Designing a nanobody against an SH3 domain-containing protein

A tryptophan on a beta strand is the landmark of this site, which also offers tyrosines, leucines and several charged side chains. The target is an SH3 domain-containing protein from Streptosporangiales, and the binder is a nanobody. All structures and binding effects here are computed, not measured.

Target sequence: MRLALNVRRFAVAAAAVTATAGLLPITATAAQAAPAGPVPASAHAAQRLDFRAPGIIIWSEPRKGSVRRGLGYPGQGFESDKVEKHAYYMCDNGLDTEWWYHGRNVGTGVTGWVPACNLTY

Starting nanobody: QVQLVESGGGLVQPGGSLRLSCAASGFTLSDYDNYWVRQAPGKGPEWLSHMNIKKGSTKYTDSVKGRFTISRDNAKNTLYLQMNSLKPDDTAVYYCVAWRSGPRLLEYWGQGTQVTVSS

Predicted complex (target, then binder):
Amino acid sequence: MRLALNVRRFAVAAAAVTATAGLLPITATAAQAAPAGPVPASAHAAQRLDFRAPGIIIWSEPRKGSVRRGLGYPGQGFESDKVEKHAYYMCDNGLDTEWWYHGRNVGTGVTGWVPACNLTY
Amino acid sequence: QVQLVESGGGLVQPGGSLRLSCAASGFTLSDYDNYWVRQAPGKGPEWLSHMNIKKGSTKYTDSVKGRFTISRDNAKNTLYLQMNSLKPDDTAVYYCVAWRSGPRLLEYWGQGTQVTVSS
């Protein structure tokens, strides 16, 4: 239940916008900094993300098999400070990517690299 | 405005079929990886099927392989999930997802459509 609600926040905001005169309150889930409505988030250098699943590995280098610096769990938050294209990585959920986000687990302070497919908003 | 809208869910008997549709607006589906994800009561989300950005590459989880087929009509900017041989265990809310990694993580979800498989 919580996952479905959280996941739909962005989509609902995007969908609700052309509200017909019926006056749907836009509970636009603007990420904290977003303007009103389903604002396209022009995410900039720093991005606040979160871990997609329990036990996501935070790697020392942007490649599988580097040192595991720690773990991430949904709700802890991951504040990204840069993103680069590096080694291919396939996540357990079937998503895959060559994009890696460097940042910090907000809940634990651990820094390192996480492949994009293990992160979400 | 970015929007994904699922439709085609409903009540169906075991062994039946349904076709789900996901109409996208505000962006082009073929520029993204496209997924169907379901969430059954009391269970975590299950990523069922994937259509890769370069299209023509599809993957399925074992629980639906051979029964479900993902497809996309680029002219209508619409993703589909054909569901055959439905079982009670397929009862869930089904979501359409467009995902692309890059300098920004782009992830869009629809509101979901309920599928109920029951006698």
């Amino acid at each position: 239940m919580r996952l479905a609600l959280n996941v739909r926040r962005f989509a609902v905001a995007a969908a609700a916008v052309t509200a017909t005169a019926g006056l749907l309150p836009i509970t636009a889930t603007a990420a904290q900094a977003a303007p009103a409505g389903p604002v396209p988030a022009s995410a900039h250098a720093a991005q606040r993300l979160d871990f997609r699943a329990p036990g996501i590995i935070i790697w020392s280098e942007p490649r599988k098999g580097s040192v595991r610096r720690g773990l991430g769990y949904p709700g802890q938050g991951f504040e990204s400070d840069k993103v680069e294209k590096h080694a291919y990585y396939m996540c357990d959920n079937g998503l895959d990517t060559e994009w890696w986000y460097h940042g910090r687990n907000v809940g634990t302070g651990v820094t390192g690299w996480v492949p994009a497919c293990n992160l979400t908003y | 405005q970015v929007q994904l809208v699922e439709s085609g869910g409903g009540l169906v008997q075991p062994g039946g079929s349904l076709r789900l549709s996901c109409a996208a607006s505000g962006f082009t589906l073929s520029d993204y990886d496209n997924y169907w994800v379901r969430q059954a009561p009391g269970k975590g989300p299950e990523w069922l099927s994937h259509m890769n950005i370069k299209k023509g590459s599809t993957k399925y989880t074992d629980s639906v392989k051979g029964r479900f087929t993902i497809s996309r009509d680029n002219a209508k900017n619409t993703l589909y999930l054909q569901m055959n041989s439905l079982k009670p265990d397929d009862t869930a809310v089904y979501y359409c997802v467009a995902w692309r990694s890059g300098p920004r993580l782009l992830e869009y979800w629809g509101q979901g459509t309920q599928v109920t498989v029951s006698s």

Numbering runs sequentially along each chain, without an antibody scheme. Both chains have a W99, the target's being the landmark tryptophan. Mutations always refer to the binder, and the starting design is the first running best.

1. S101->T + P103->Y changes two CDR3 residues that rest on target W99. The serine also hydrogen-bonds to target T97, and the proline backbone to target Q47. Judged against the running best, this variant's predicted hold on the target is far looser. The binder shifts, T101 bonds to target Y101 instead of T97, and Y103 only grazes the surface. Losing the proline's fit may be costly, though either mutation could be responsible.

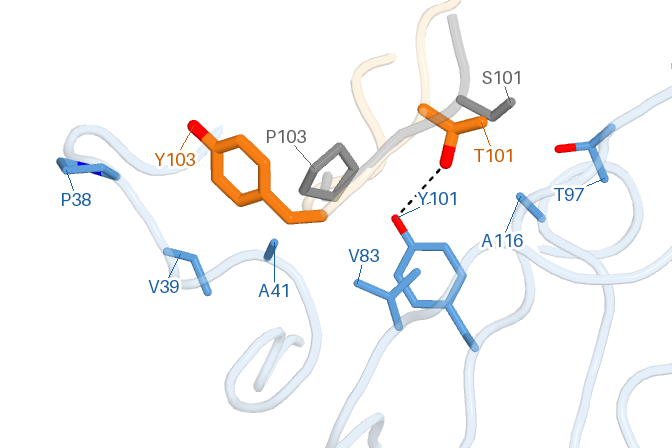
S101->T + P103->Y near target V83, T97 and Y101, with old side chains gray, new ones orange and target residues blue. Dashes in these pictures mark polar contacts in a single prediction; only those that persist from model to model count as bonds in the text.

2. Y35->R + L106->E replaces a CDR1 tyrosine lying against target L95 and a CDR3 leucine with no lasting contact. The modelled grip on the target tightens, and both mutations enter the running best. R35 still leans on L95 and adds a hydrogen bond to the backbone of target N93. As the pose adjusts, binder N52 bonds to target D96 and binder K59 to the backbone of target G94. E106 finds no partner, so arginine, long and rich in hydrogen-bond donors, is the likelier contributor, although it is not tested alone.

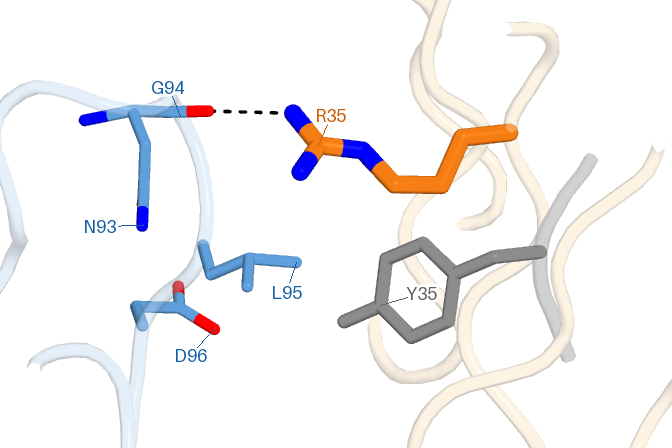
Y35->R beside target N93, G94, L95 and D96.

3. W99->V + S101->L + G102->M alters CDR3 where binder W99 covers target L95, A116 and C117, S101 meets target T97 and W99, and the G102 backbone bonds to target Y101. This variant is predicted to be a much weaker binder than the running best. No reliable bound arrangement emerges. Valine probably cannot cover the surface that an indole ring does, but the other mutations may contribute.

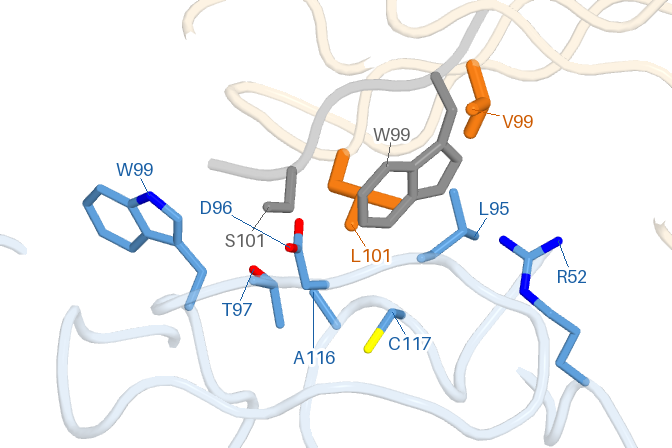
W99->V and S101->L among target L95, T97, W99, A116 and C117.

4. L105->N + E107->Q acts further along CDR3. The leucine lies against target L119, T120 and Y121, with backbone bonds to Y101 and Y121, while the glutamate forms a salt bridge with target R52. For this pair, computed binding is much lower. The complex cannot be modelled with confidence, plausibly because a hydrophobic anchor and a charge pair disappear together.

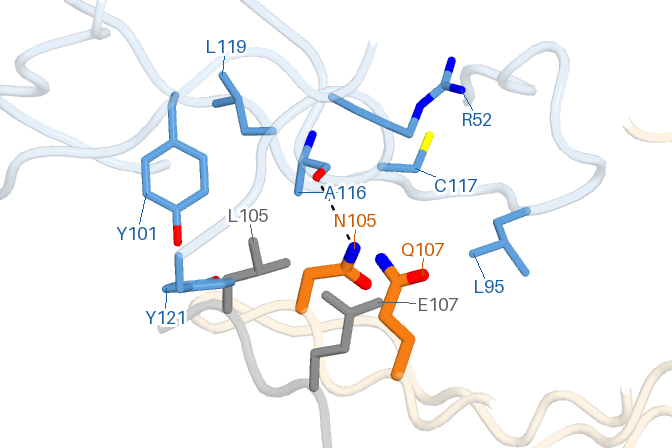
L105->N + E107->Q with target R52, Y101, L119 and Y121.

5. K59->R + P103->G + R104->P spans CDR2 and CDR3. K59 bonds to the backbone of target G94, P103 sits on target W99, and R104 brushes target Q47, Y101 and Y121. Against the running best, the expected hold is far looser. With no dependable pose, contacts cannot explain this, though moving a rigid proline and inserting a flexible glycine could reshape CDR3.

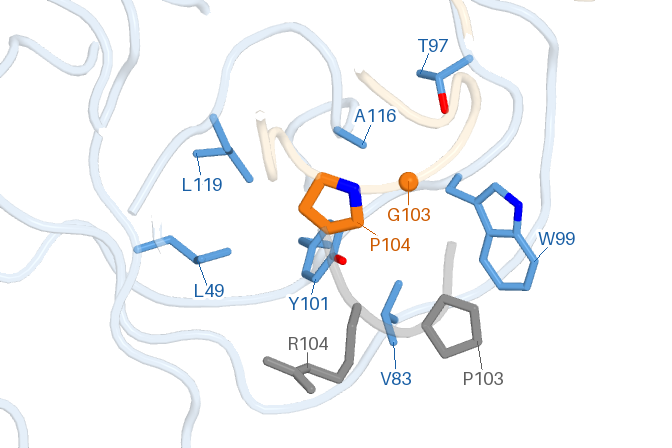
P103->G and R104->P laid onto the earlier design's pose, near target V83, W99 and Y101.

6. P103->I + E107->V + Y108->R replaces the proline on target W99, the glutamate paired with target R52, and a CDR3 tyrosine that skims target N6. The predicted grip loosens greatly. I103 and V107 make only glancing contacts, R108 makes no stable one, and binder K59 loses its bond to target G94. Valine cannot form the salt bridge, which probably accounts for part of the loss.

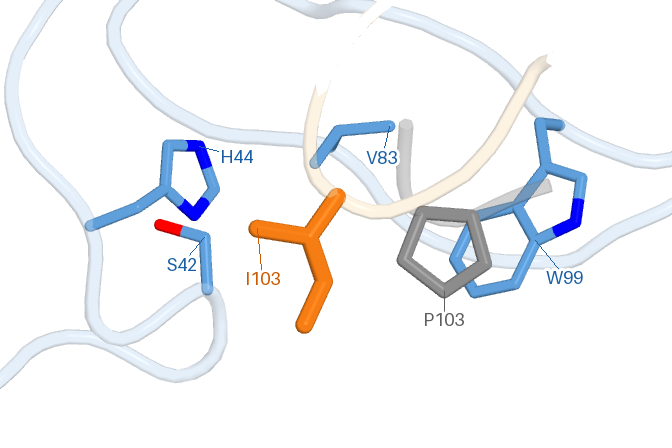
P103->I near target H44, V83 and W99.

7. S101->A + G102->A + L105->I changes the serine contacting target T97 and W99, the glycine bonded to target Y101, and the leucine against target L119, T120 and Y121. This variant is a stronger binder in the model and becomes the running best. Both alanines now touch target W99, while binder P103 leaves it. I105 nestles among target L49, Y101, A116, L119 and Y121, with backbone bonds to Q47 and Y101, and binder K59 gains a salt bridge with target D96. Methyl groups seem to suit the flat indole, and isoleucine its nonpolar surroundings, but their contributions cannot be separated.

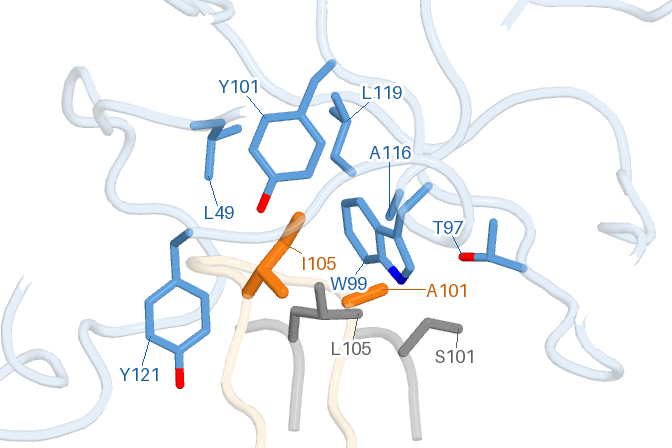
S101->A and L105->I with target L49, W99, Y101, L119 and Y121.

8. R35->Y + N52->P + R104->P touches all three CDRs. R35 contacts target N93 and L95, N52 now only grazes target D96, and R104 lies along target Q47. For this combination, predicted binding is much lower. Y35 keeps the L95 contact without the N93 bond, and neither new proline engages firmly. Bonds from binder K59 to target G94 and from binder P103 to target Y101 also vanish, perhaps because the added prolines distort their loops.

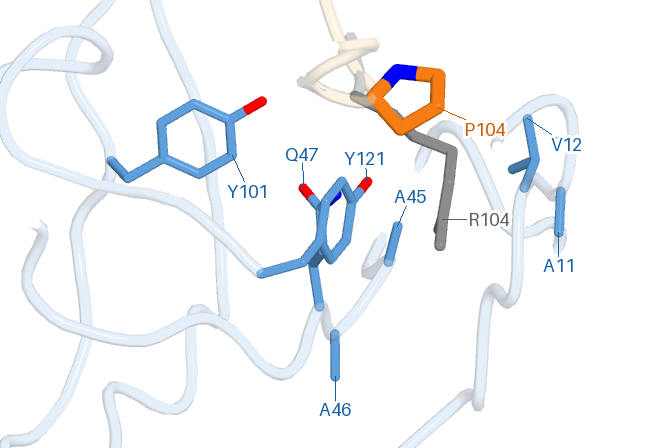
R104->P near target Q47, Y101 and Y121.

9. P103->N + E106->T replaces the proline whose backbone bonds to target Y101 and a glutamate that lightly meets target Y121. Judged against the running best, the computed hold is far looser. The binder has no convincing placement. Since E106 touches so little, lost backbone restraint at position 103 is a reasonable suspect.

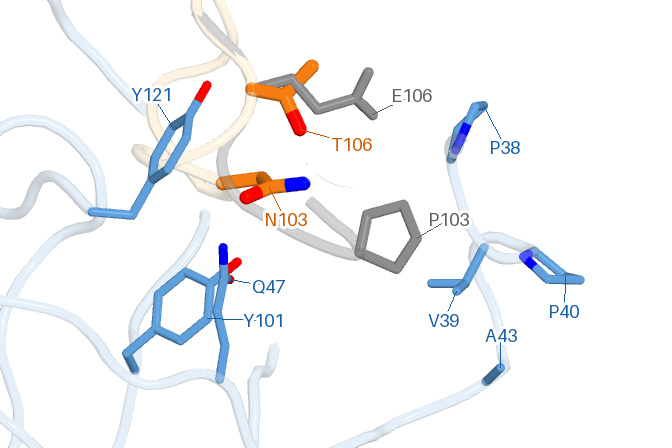
P103->N + E106->T laid onto the earlier design's pose, near target Q47, Y101 and Y121.

10. D33->N + N52->R + R104->L changes a CDR1 aspartate close to the similarly charged target D96, an asparagine brushing that same residue, and the arginine along target Q47. The modelled grip loosens sharply. Yet the like-charge pairing is gone, R52 of the binder forms a salt bridge with D96, and L104 still meets Q47. Binder I105 does lose its backbone bond to target Y101, but the contacts do not readily explain so large a drop.

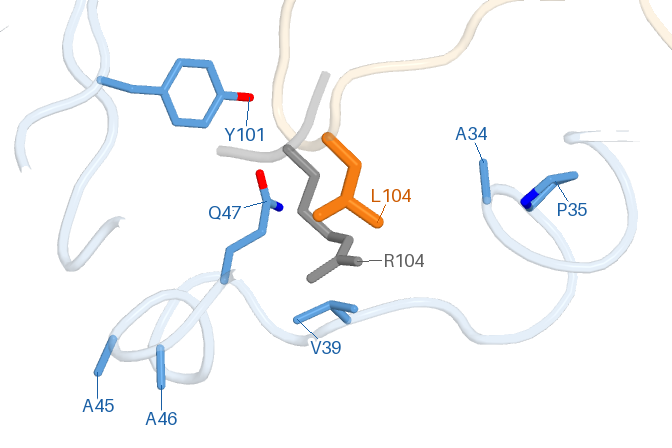
R104->L beside target A45, A46 and Q47.

11. W99->K changes only the binder tryptophan that covers target L95, A116 and C117. The variant is expected to be a much weaker binder. No trustworthy pose remains, and here the effect belongs to a single mutation. A slender, charged lysine is presumably a poor substitute for a broad ring on this nonpolar patch.

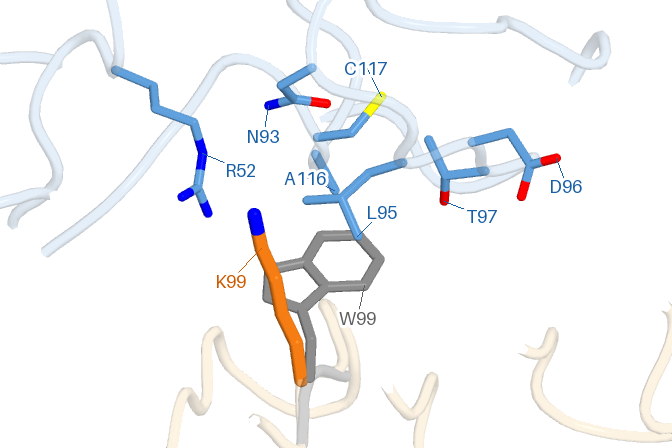
W99->K laid onto the earlier design's pose, near target L95, A116 and C117.

12. R35->V + A102->I + I105->F replaces the arginine at target N93 and L95, an alanine on target W99, and the isoleucine among target L49, Y101, A116, L119 and Y121. The predicted hold is neither clearly firmer nor looser, so the running best stands. V35 gives up the N93 bond, I102 reaches target V83 as well as W99, and F105 trades target A116 for T120. Binder K55 also gains a salt bridge with target D96. Gains and losses may roughly cancel.

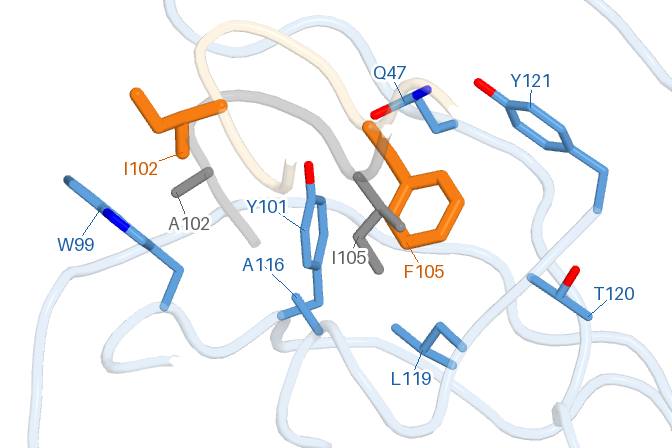
A102->I and I105->F with target W99, Y101, L119, T120 and Y121.

13. A101->G + A102->L + E106->N changes both alanines on target W99, the first also bonded through its backbone to target Y101, and the glutamate skimming target Y121. The computed grip loosens drastically. The model yields no settled complex. Because position 102 accommodates isoleucine in variant 12, size there is an incomplete explanation, and glycine at 101 may cost both packing and rigidity.

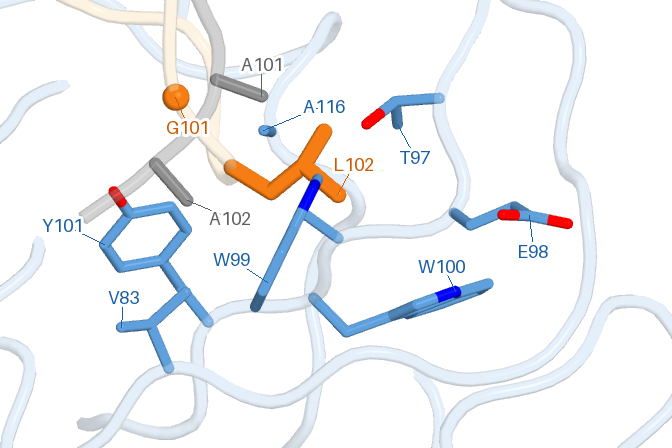
A101->G and A102->L laid onto the earlier design's pose, near target V83, W99 and Y101.

14. I105->F, on its own, replaces the isoleucine surrounded by target L49, Y101, A116, L119 and Y121. For this mutation, predicted binding is lower. The ring again exchanges target A116 for T120, and although its backbone gains a bond to target Y121, binder P103 loses its bond to target Y101. Phenylalanine probably fits less well, which suggests that its companion mutations in variant 12 compensate for it.

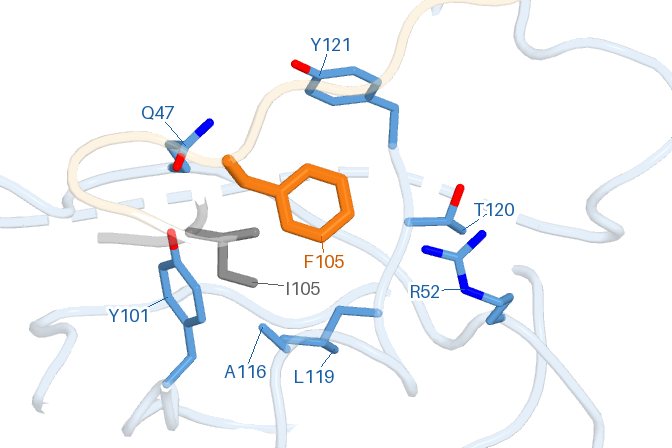
I105->F among target Y101, A116, L119, T120 and Y121.

15. K55->L changes a CDR2 lysine that has no persistent contact with the target. Judged against the running best, the modelled hold is firmer, and the mutation is carried forward. The pose adjusts and L55 settles against target Y88. Leucine likely extends the interface by covering an aromatic surface that the charged lysine leaves unused.

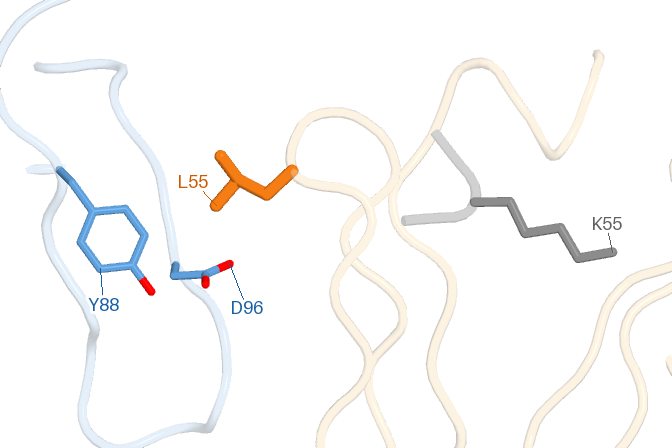
K55->L near target Y88 and D96, with the old binder laid onto the new pose.

16. A101->Q + P103->L replaces two residues whose backbones bond to target Y101, the alanine also resting on target W99. This variant is predicted to be a far weaker binder than the running best. Q101 contacts target W99, Y101 and A116, but L103 finds no steady partner. Binder A102 comes off target W99, and binder R104 and I105 lose their packing and backbone bond, respectively, at target Q47. The glutamine's local gains appear outweighed by disturbance of the surrounding loop.

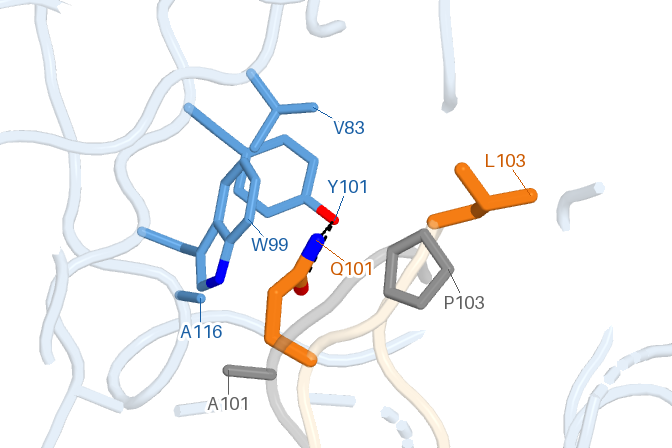
A101->Q + P103->L near target V83, W99, Y101 and A116, with the old binder laid onto the new pose.

The best design overall is variant 15, predicted to bind far better than the start. It carries Y35->R + K55->L + S101->A + G102->A + L105->I + L106->E.

Final nanobody: QVQLVESGGGLVQPGGSLRLSCAASGFTLSDYDNRWVRQAPGKGPEWLSHMNIKLGSTKYTDSVKGRFTISRDNAKNTLYLQMNSLKPDDTAVYYCVAWRAAPRIEEYWGQGTQVTVSS

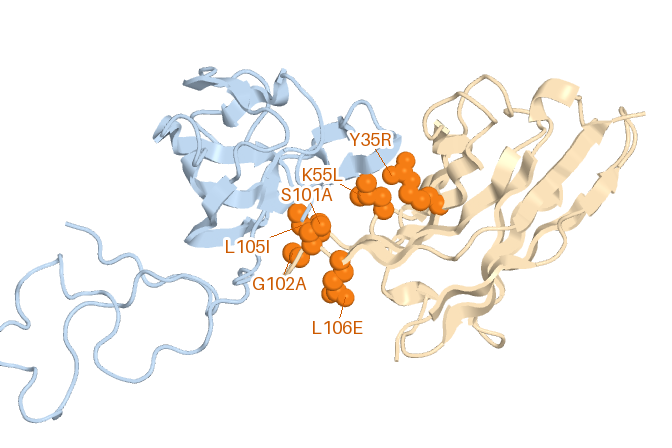
The whole final complex, with the target pale blue, the binder pale orange and side chains that differ from the start as orange spheres.

The predictions favor a binder whose CDR3 carries the interface: tryptophan at 99 over target L95, A116 and C117, alanines at 101 and 102 against target W99, isoleucine at 105 among target Y101, A116, L119 and Y121, and glutamate at 107 opposite target R52. Proline at 103 seems worth keeping, since every variant lacking it fares far worse, though none changes it alone. Outside CDR3, they favor leucine at 55 on target Y88 and, less certainly, long hydrogen-bond donors at 35 and 59 facing the target stretch from N93 to D96.

The predictions disfavor lysine at binder position 99 and a lone switch to phenylalanine at 105. Combined mutations also caution against a polar residue at 105, an uncharged one at 107, and new prolines or glycines in the contacting loops. An added contact appears useful only when the rest of the interface can stay seated.